Editing a nanobody against a Stork_head domain-containing protein

The starting design was a nanobody (VHH) directed at a Stork_head domain-containing protein from Cyclophyllidea. It had no reliably predicted position on the target, so none of its contacts could be trusted. All structures and binding outcomes described here were computed, not measured.

Target sequence, possibly a single domain of the protein: MRLEEVIFQVICQVNMLEPTCSESRLYGHLANIYAEMQSHLPPRQSVYAAISALIKSGLIYYCGKSQQSHSELVVNDIEG

Starting nanobody sequence: QVQLQESGGGLVQAGGSLRLSCAASGRTSSISRMGWFRQAPGTEREFVAAIFWRSGRAYYADSVKGRFTISIDKAKNTVYLQMNSLKPEDTAVYYCAANARDDSGEPKNYWGQGTQVTVSS

Structure prediction before any mutation:
Amino acid sequence: MRLEEVIFQVICQVNMLEPTCSESRLYGHLANIYAEMQSHLPPRQSVYAAISALIKSGLIYYCGKSQQSHSELVVNDIEG
Amino acid sequence: QVQLQESGGGLVQAGGSLRLSCAASGRTSSISRMGWFRQAPGTEREFVAAIFWRSGRAYYADSVKGRFTISIDKAKNTVYLQMNSLKPEDTAVYYCAANARDDSGEPKNYWGQGTQVTVSS
Repeated sequence: MRLEEVIFQVICQVNMLEPTCSESRLYGHLANIYAEMQSHLPPRQSVYAAISALIKSGLIYYCGKSQQSHSELVVNDIEG
Repeated sequence: QVQLQESGGGLVQAGGSLRLSCAASGRTSSISRMGWFRQAPGTEREFVAAIFWRSGRAYYADSVKGRFTISIDKAKNTVYLQMNSLKPEDTAVYYCAANARDDSGEPKNYWGQGTQVTVSS
């Protein structure tokens, strides 16, 4: 499974428990997943690139006003 | 503002099948996703499956892929979980969950009260 798909699945799962998914929550889940696979956690730049790709494809978005605050990720399928 | 009512739990032998239902009521037009979590005694709630309300796209925990199928009936505002090839390890209280927006337009999570599934050998 590609890193983008792993990240999307994690955000989807967290987003079912909580209204948003923080970076801390995402990294906590990624750490567990990669430990179970006996693999190294991907570099931070690779994770940011995957998040950017998911945003550009319209699958997720940032919830919040400032890029300098903790980012909160939300799965994009809301019809409000 | 969204109320969720699970049904369909019960006792079933290993290898058997069971279908859970979750009916949503209230402000259901704001629902974006619905899904299922489960909790065995002494453990945290575990994700099982979820489905995007508009697209019908489903996603599953690895432990249930190929055995469980989530589906929706938009006319009844109901999500289903078809559970096949059940194992004793599937024994848990199954909770329905929904992501929706509240009156202020903020994303919120809603939970049902749970339905017991017991799989005996």

Residues are numbered sequentially along each chain, without an antibody numbering scheme. Every edit was made in the nanobody, and each design was compared with the template, meaning the best design up to that point.

The first design carried R101E in CDR3, and its predicted affinity was lower. The edit reversed a charge, replacing a long basic side chain with a shorter acidic one. Neither version settled on the target, so the loss could not be traced to a contact.

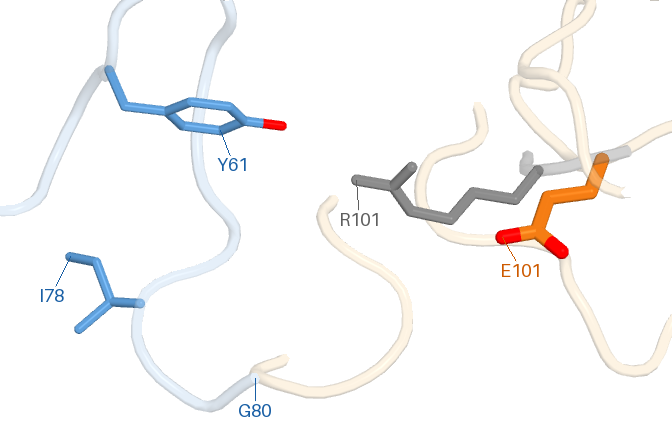
R101E is shown with target Y61, I78 and G80; in the close-ups, the old side chain is gray, the new one orange and the target's residues blue. The close-ups each come from a single predicted structure, whose polar contacts are dashed; the text goes by what most predictions agree on, which may be fewer bonds.

Y59W in CDR2 together with R101S in CDR3 was predicted to be damaging. Tryptophan enlarged an aromatic ring and removed its hydroxyl, while serine took away both length and charge. The placement remained uncertain, and either edit could have been responsible.

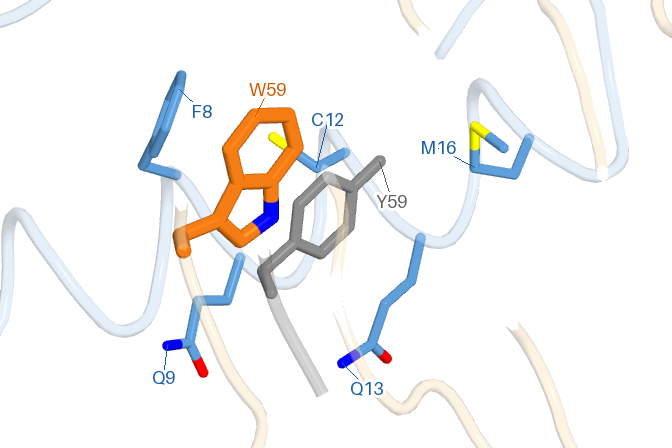
Y59W is shown with target F8, Q9, C12, Q13 and M16.

With F52L in CDR2, predicted affinity decreased. Leucine kept the position hydrophobic but gave up the broad, flat face of phenylalanine. The ring may have mattered, although there was no dependable interface in which to check.

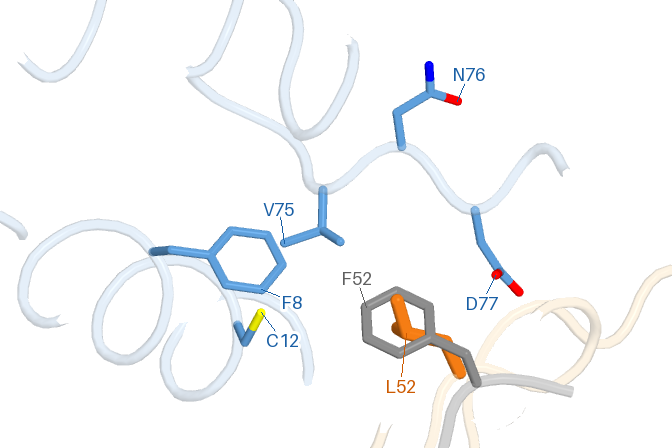
F52L is shown near target F8, C12, V75, N76 and D77.

R54Y, also in CDR2, had a negative predicted effect. It exchanged a flexible, positive side chain for a neutral aromatic one. The target carries more acidic than basic residues, so losing the charge was a possible cause, but no contact confirmed it.

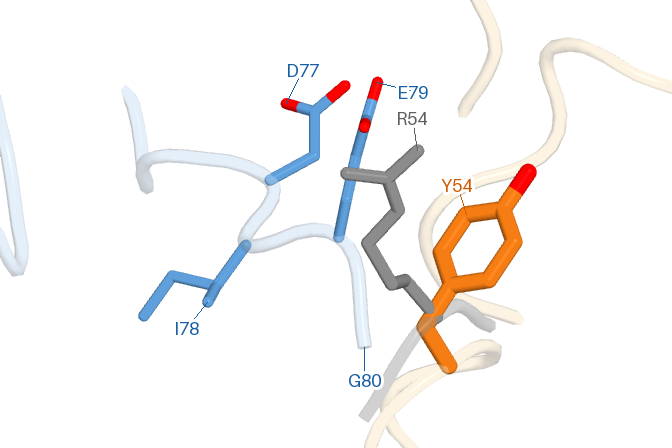
R54Y is drawn with target D77, I78, E79 and G80.

At the neighboring position, S55D was predicted to be harmful. Aspartate added a negative charge to CDR2, which an acidic target might repel. The nanobody still lacked a clear position, leaving that explanation tentative.

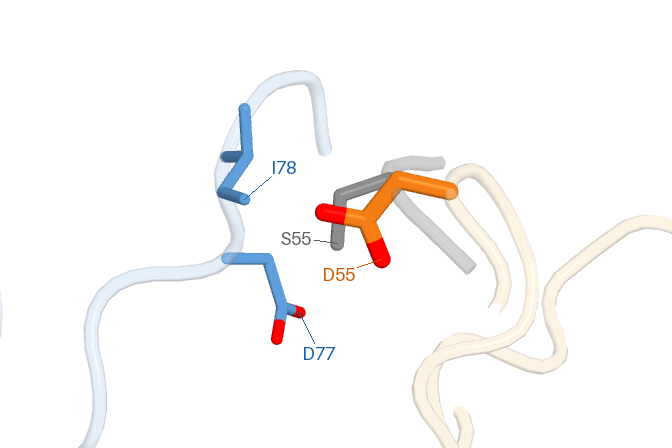
S55D is shown beside target D77 and I78.

The next design combined S30H in CDR1 with Y59T in CDR2, and predicted affinity was lower. One loop gained an imidazole ring, and the other traded tyrosine for a short, branched side chain that kept a hydroxyl but had much less reach. No reliable contacts distinguished their effects.

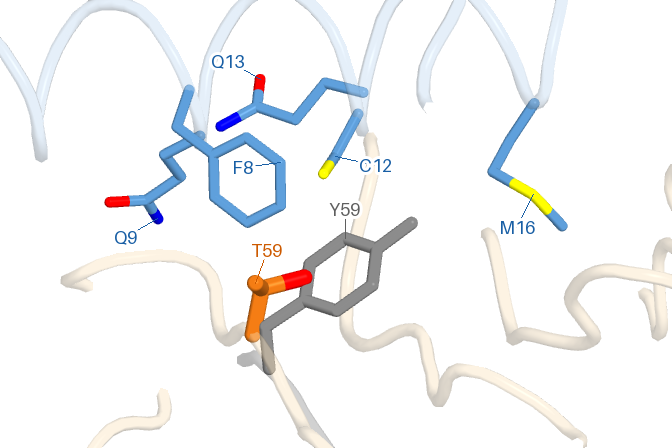
Y59T is drawn with target F8, Q9, C12, Q13 and M16.

S32Y in CDR1 decreased predicted affinity. A small polar residue became a bulky aromatic one, but the added surface brought no well-defined fit to the target, and the reason for the decline was unclear.

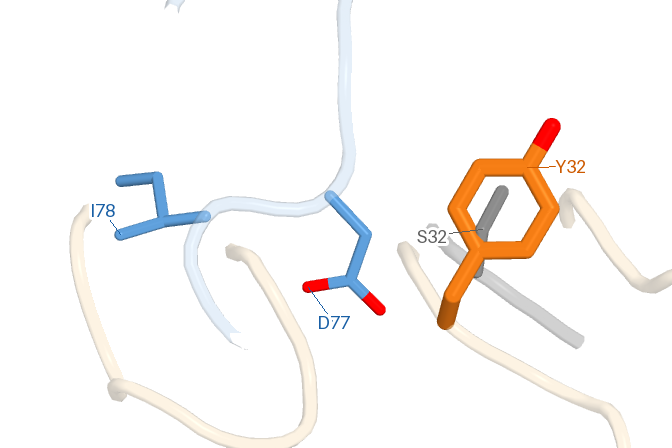
S32Y is shown with target D77 and I78.

For F52Y in CDR2, the predicted effect was negative. This edit retained the ring and added only a hydroxyl, and the binding arrangement stayed unresolved. Taken with F52L, it suggested that neither hydrophobicity nor an aromatic ring alone was enough to stand in for phenylalanine.

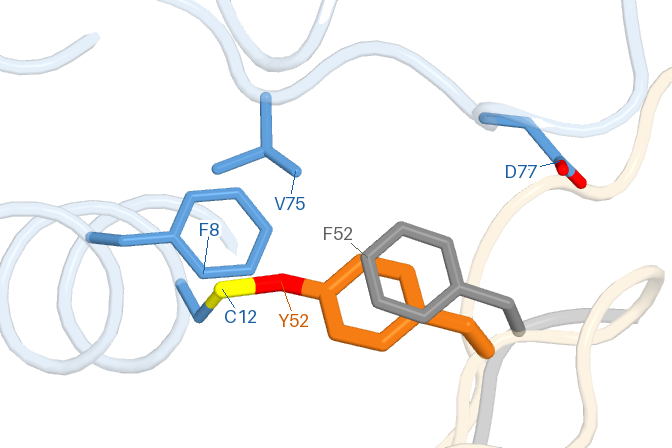
F52Y is shown among target F8, C12, V75 and D77.

Pairing G35S in CDR1 with F52M in CDR2 was predicted to be damaging. Serine added a side chain where there had been none, and methionine replaced the rigid ring with a flexible chain. The result fit a preference for F52, but with two edits and no trustworthy contacts it could not establish one.

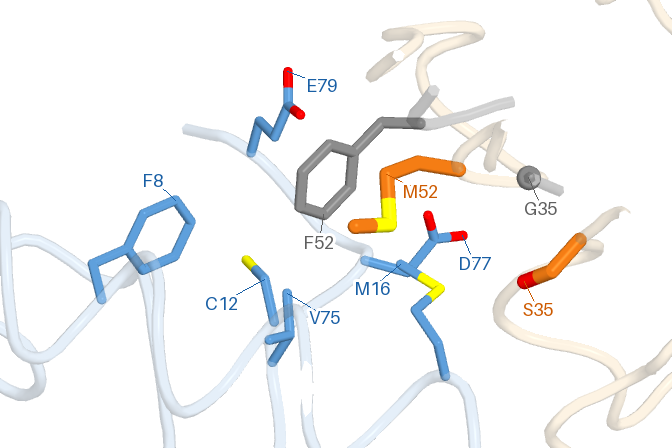
F52M and G35S are shown with target F8, C12, M16, V75, D77 and E79.

R54Y in CDR2 was then tried with R101G in CDR3, and predicted affinity was lower. The design lost two positive charges, gained backbone freedom in CDR3 and found no definite position on the target. Because R54Y had already been unfavorable alone, this revealed little about the glycine.

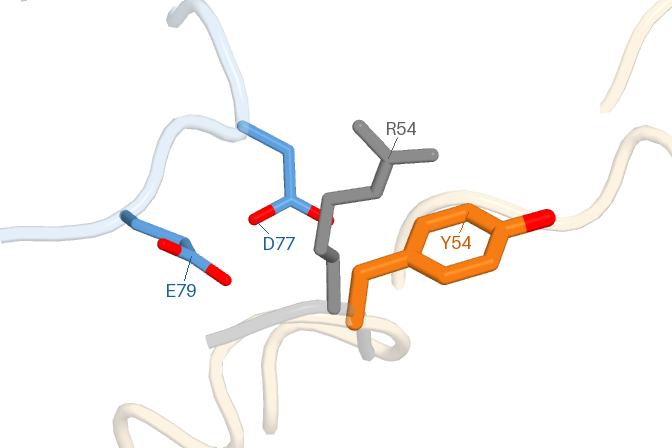
R54Y is shown next to target D77 and E79.

R57K in CDR2 with R101Q in CDR3 was predicted to be harmful. Lysine preserved a positive charge, while glutamine kept the ability to form hydrogen bonds but was neutral. Contacts again offered no explanation, and the starting design remained the template.

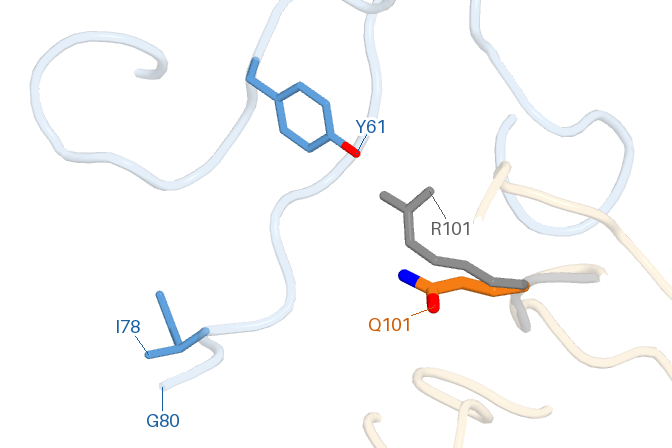
R101Q is drawn with target Y61, I78 and G80.

The combination of R33Q in CDR1 and E106R in CDR3 was predicted to be advantageous. The nanobody now took up a defined position, with Q33 forming a hydrogen bond to the backbone of target C12 and resting against target M16, both in a helical stretch. A neutral amide plausibly suited this largely nonpolar spot better than a longer, charged arginine. R106 made no consistent contact with the target, though an indirect effect was possible, and this design alone could not divide the credit. It became the template, carrying both edits forward.

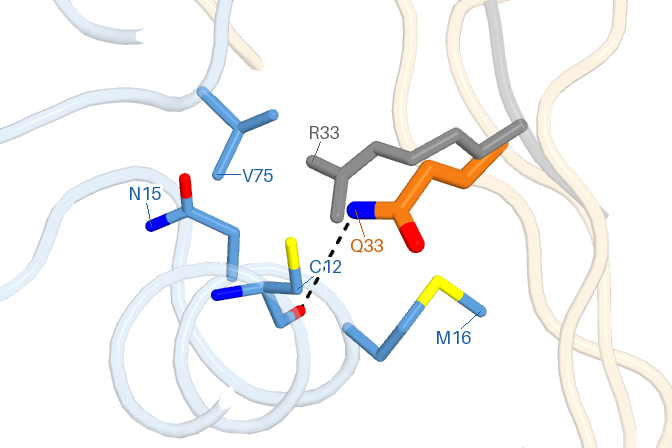
R33Q is shown with target C12, N15, M16 and V75.

N109F in CDR3 was predicted to be severely damaging. In the template, N109 formed hydrogen bonds with the backbone of target N15 and M16 and lay against target E18 and P19, where the helix gives way to a loop. The end of a helix often exposes backbone carbonyls that a small amide can satisfy. Phenylalanine has no side-chain donor and needs more room, which probably explained why the defined placement disappeared.

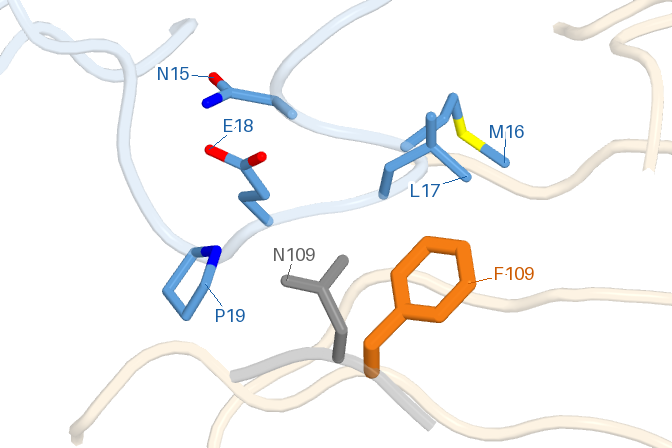
N109F is shown with target N15, M16, L17, E18 and P19.

With Y59K in CDR2 and R101F in CDR3, predicted affinity was much lower. Y59 had lain against target C12 and Q13 while hydrogen bonding to the C12 backbone, and R101 had both touched and hydrogen bonded to Y61 on a target strand. Lysine lacked the ring, phenylalanine lacked the polar tip, and the nanobody could no longer be placed reliably. Either loss might have been enough.

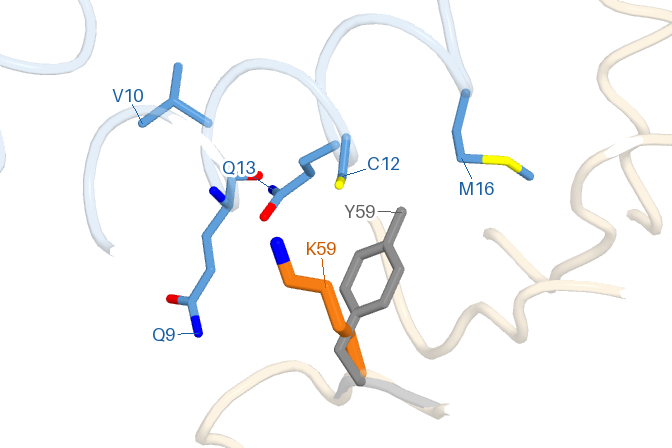
Y59K, laid onto the earlier design's pose, is shown with target Q9, V10, C12, Q13 and M16.

G105V and N109L, both in CDR3, together had a strongly negative predicted effect. G105 had only grazed target Y61, whereas N109 had bonded to the backbone at the end of the target helix. Leucine is close to asparagine in size but cannot form side-chain hydrogen bonds, so the loss of a clear binding position fit a need for the amide. Valine could also have contributed by restricting the loop.

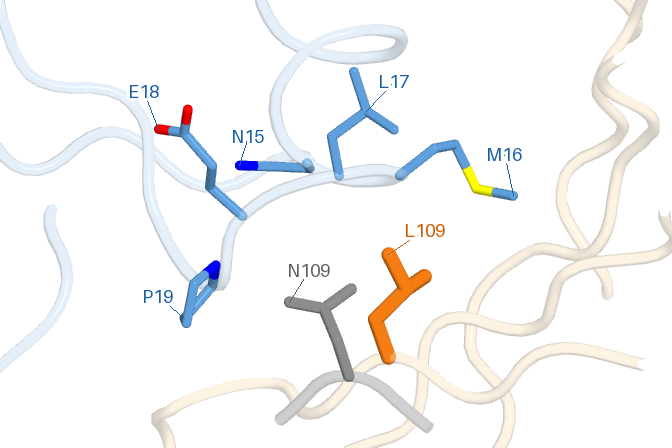
N109L is drawn with target N15, M16, L17, E18 and P19.

S32K in CDR1 greatly increased predicted affinity. Serine had made only glancing contact with target V75 and D77, but lysine formed a hydrogen bond to the V75 backbone and lay along D77. Its reach, flexibility and positive charge probably suited this acidic region, a combination that tyrosine had not offered in the starting design.

The rest of the interface shifted as well. Nanobody N99 gained contact with target M16, and N109 added a hydrogen bond to the backbone of target L17. Meanwhile nanobody F52 and R54 lost touch with target D77, including a hydrogen bond from the R54 backbone. The gain may therefore have reflected a reseating of the nanobody as well as the lysine's own contacts. This design became the template.

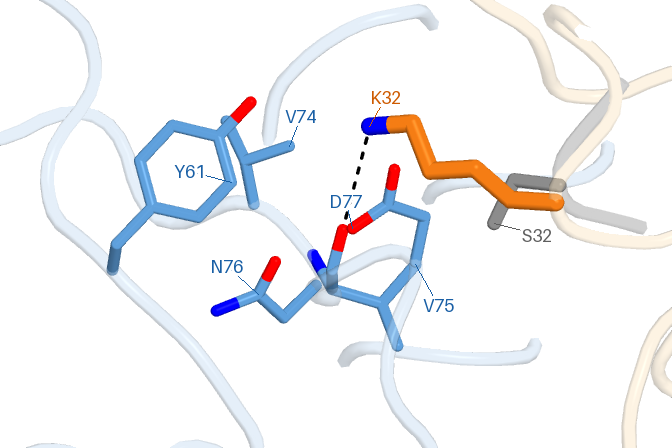
S32K is shown with target Y61, V74, V75, N76 and D77.

K32S and Q33R restored the starting residues in CDR1, and predicted affinity decreased sharply. The hydrogen bonds to the backbone of target V75 and C12 were gone, along with any dependable placement. Only E106R separated this design from the start, so that edit was not sufficient to position the nanobody. The earlier template with S32 and Q33 had held a defined position, which pointed to Q33 as important.

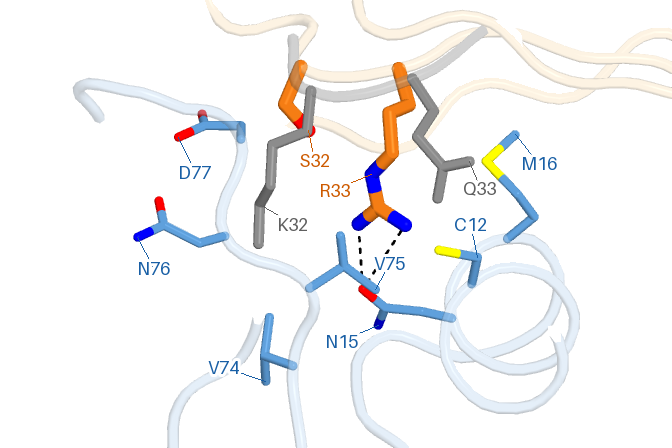
Q33R and K32S are shown with target C12, N15, M16, V74, V75, N76 and D77.

S55P in CDR2 was predicted to be helpful. Serine had touched target E79 and formed a hydrogen bond with it, while proline instead rested against target I78 in the same terminal loop. The nonpolar ring suited isoleucine and may also have stiffened CDR2, apparently outweighing the lost bond. Aspartate, tried here earlier, would have offered neither feature. S55P was carried forward into the new template.

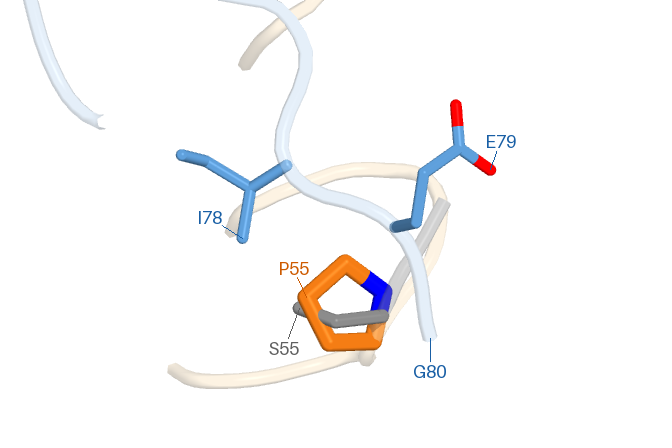
S55P is shown beside target I78, E79 and G80.

K32P in CDR1 together with N109H in CDR3 was predicted to be very harmful, and the nanobody lost its defined position. Proline could not reproduce the lysine's reach to target D77 or donate a hydrogen bond to target V75. Histidine can form hydrogen bonds, but its ring may not have matched the way asparagine met the backbone of target N15, M16 and L17. Their separate effects were unknown, and the template was unchanged.

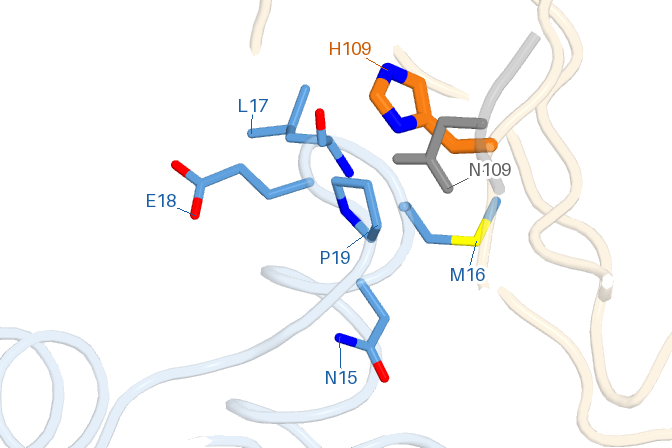
N109H is shown with target N15, M16, L17, E18 and P19.

The best design overall carried S32K, R33Q, S55P and E106R. Its predicted affinity was much higher than that of the start, although the modelled interface was only moderately confident.

Final nanobody sequence: QVQLQESGGGLVQAGGSLRLSCAASGRTSSIKQMGWFRQAPGTEREFVAAIFWRPGRAYYADSVKGRFTISIDKAKNTVYLQMNSLKPEDTAVYYCAANARDDSGRPKNYWGQGTQVTVSS

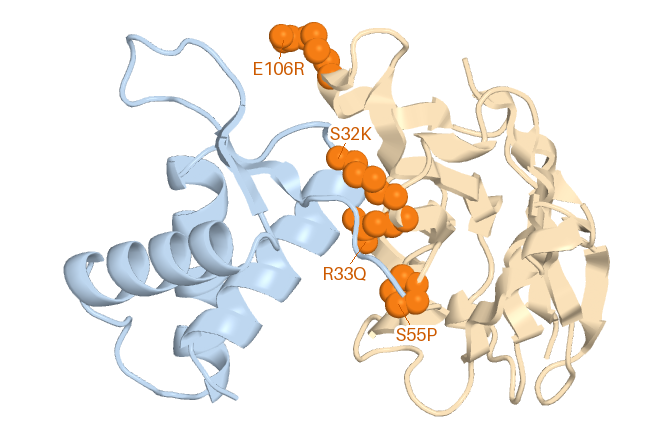
The whole final complex is shown with the target in pale blue, the nanobody in pale orange and the side chains that differ from the start as orange spheres.

On the target's helical surface, the predictions favored nonpolar cover combined with neutral groups that hydrogen bond to the backbone. Nanobody Q33 and Y59 bonded to target C12, N99 to target N15, and N109 to target N15, M16 and L17. Around them, nanobody F37, A50 and W111 covered the patch formed by target M16 and L17, and F47 met target Q13. Nanobody F52 spanned target F8, C12, V75 and I78, while P107 lay against target P19, C63 and V74. Of all these positions, the edits best supported glutamine at 33, phenylalanine at 52 and asparagine at 109; several others were never varied.

At the target's acidic end, the predictions favored long, basic side chains alongside a small nonpolar one. Nanobody K32 reached target V75 and D77, and R54 lay against target E79. R101, which had earlier met target Y61, now formed a hydrogen bond with target N76 and a salt bridge with D77. Proline at 55 supplied the nonpolar partner for target I78. The predictions argued against acidic residues at 55 or 101, tyrosine at 32 or 54, arginine at 33, and replacing F52 or N109. Y59 also appeared worth keeping, though it was only ever changed alongside another edit.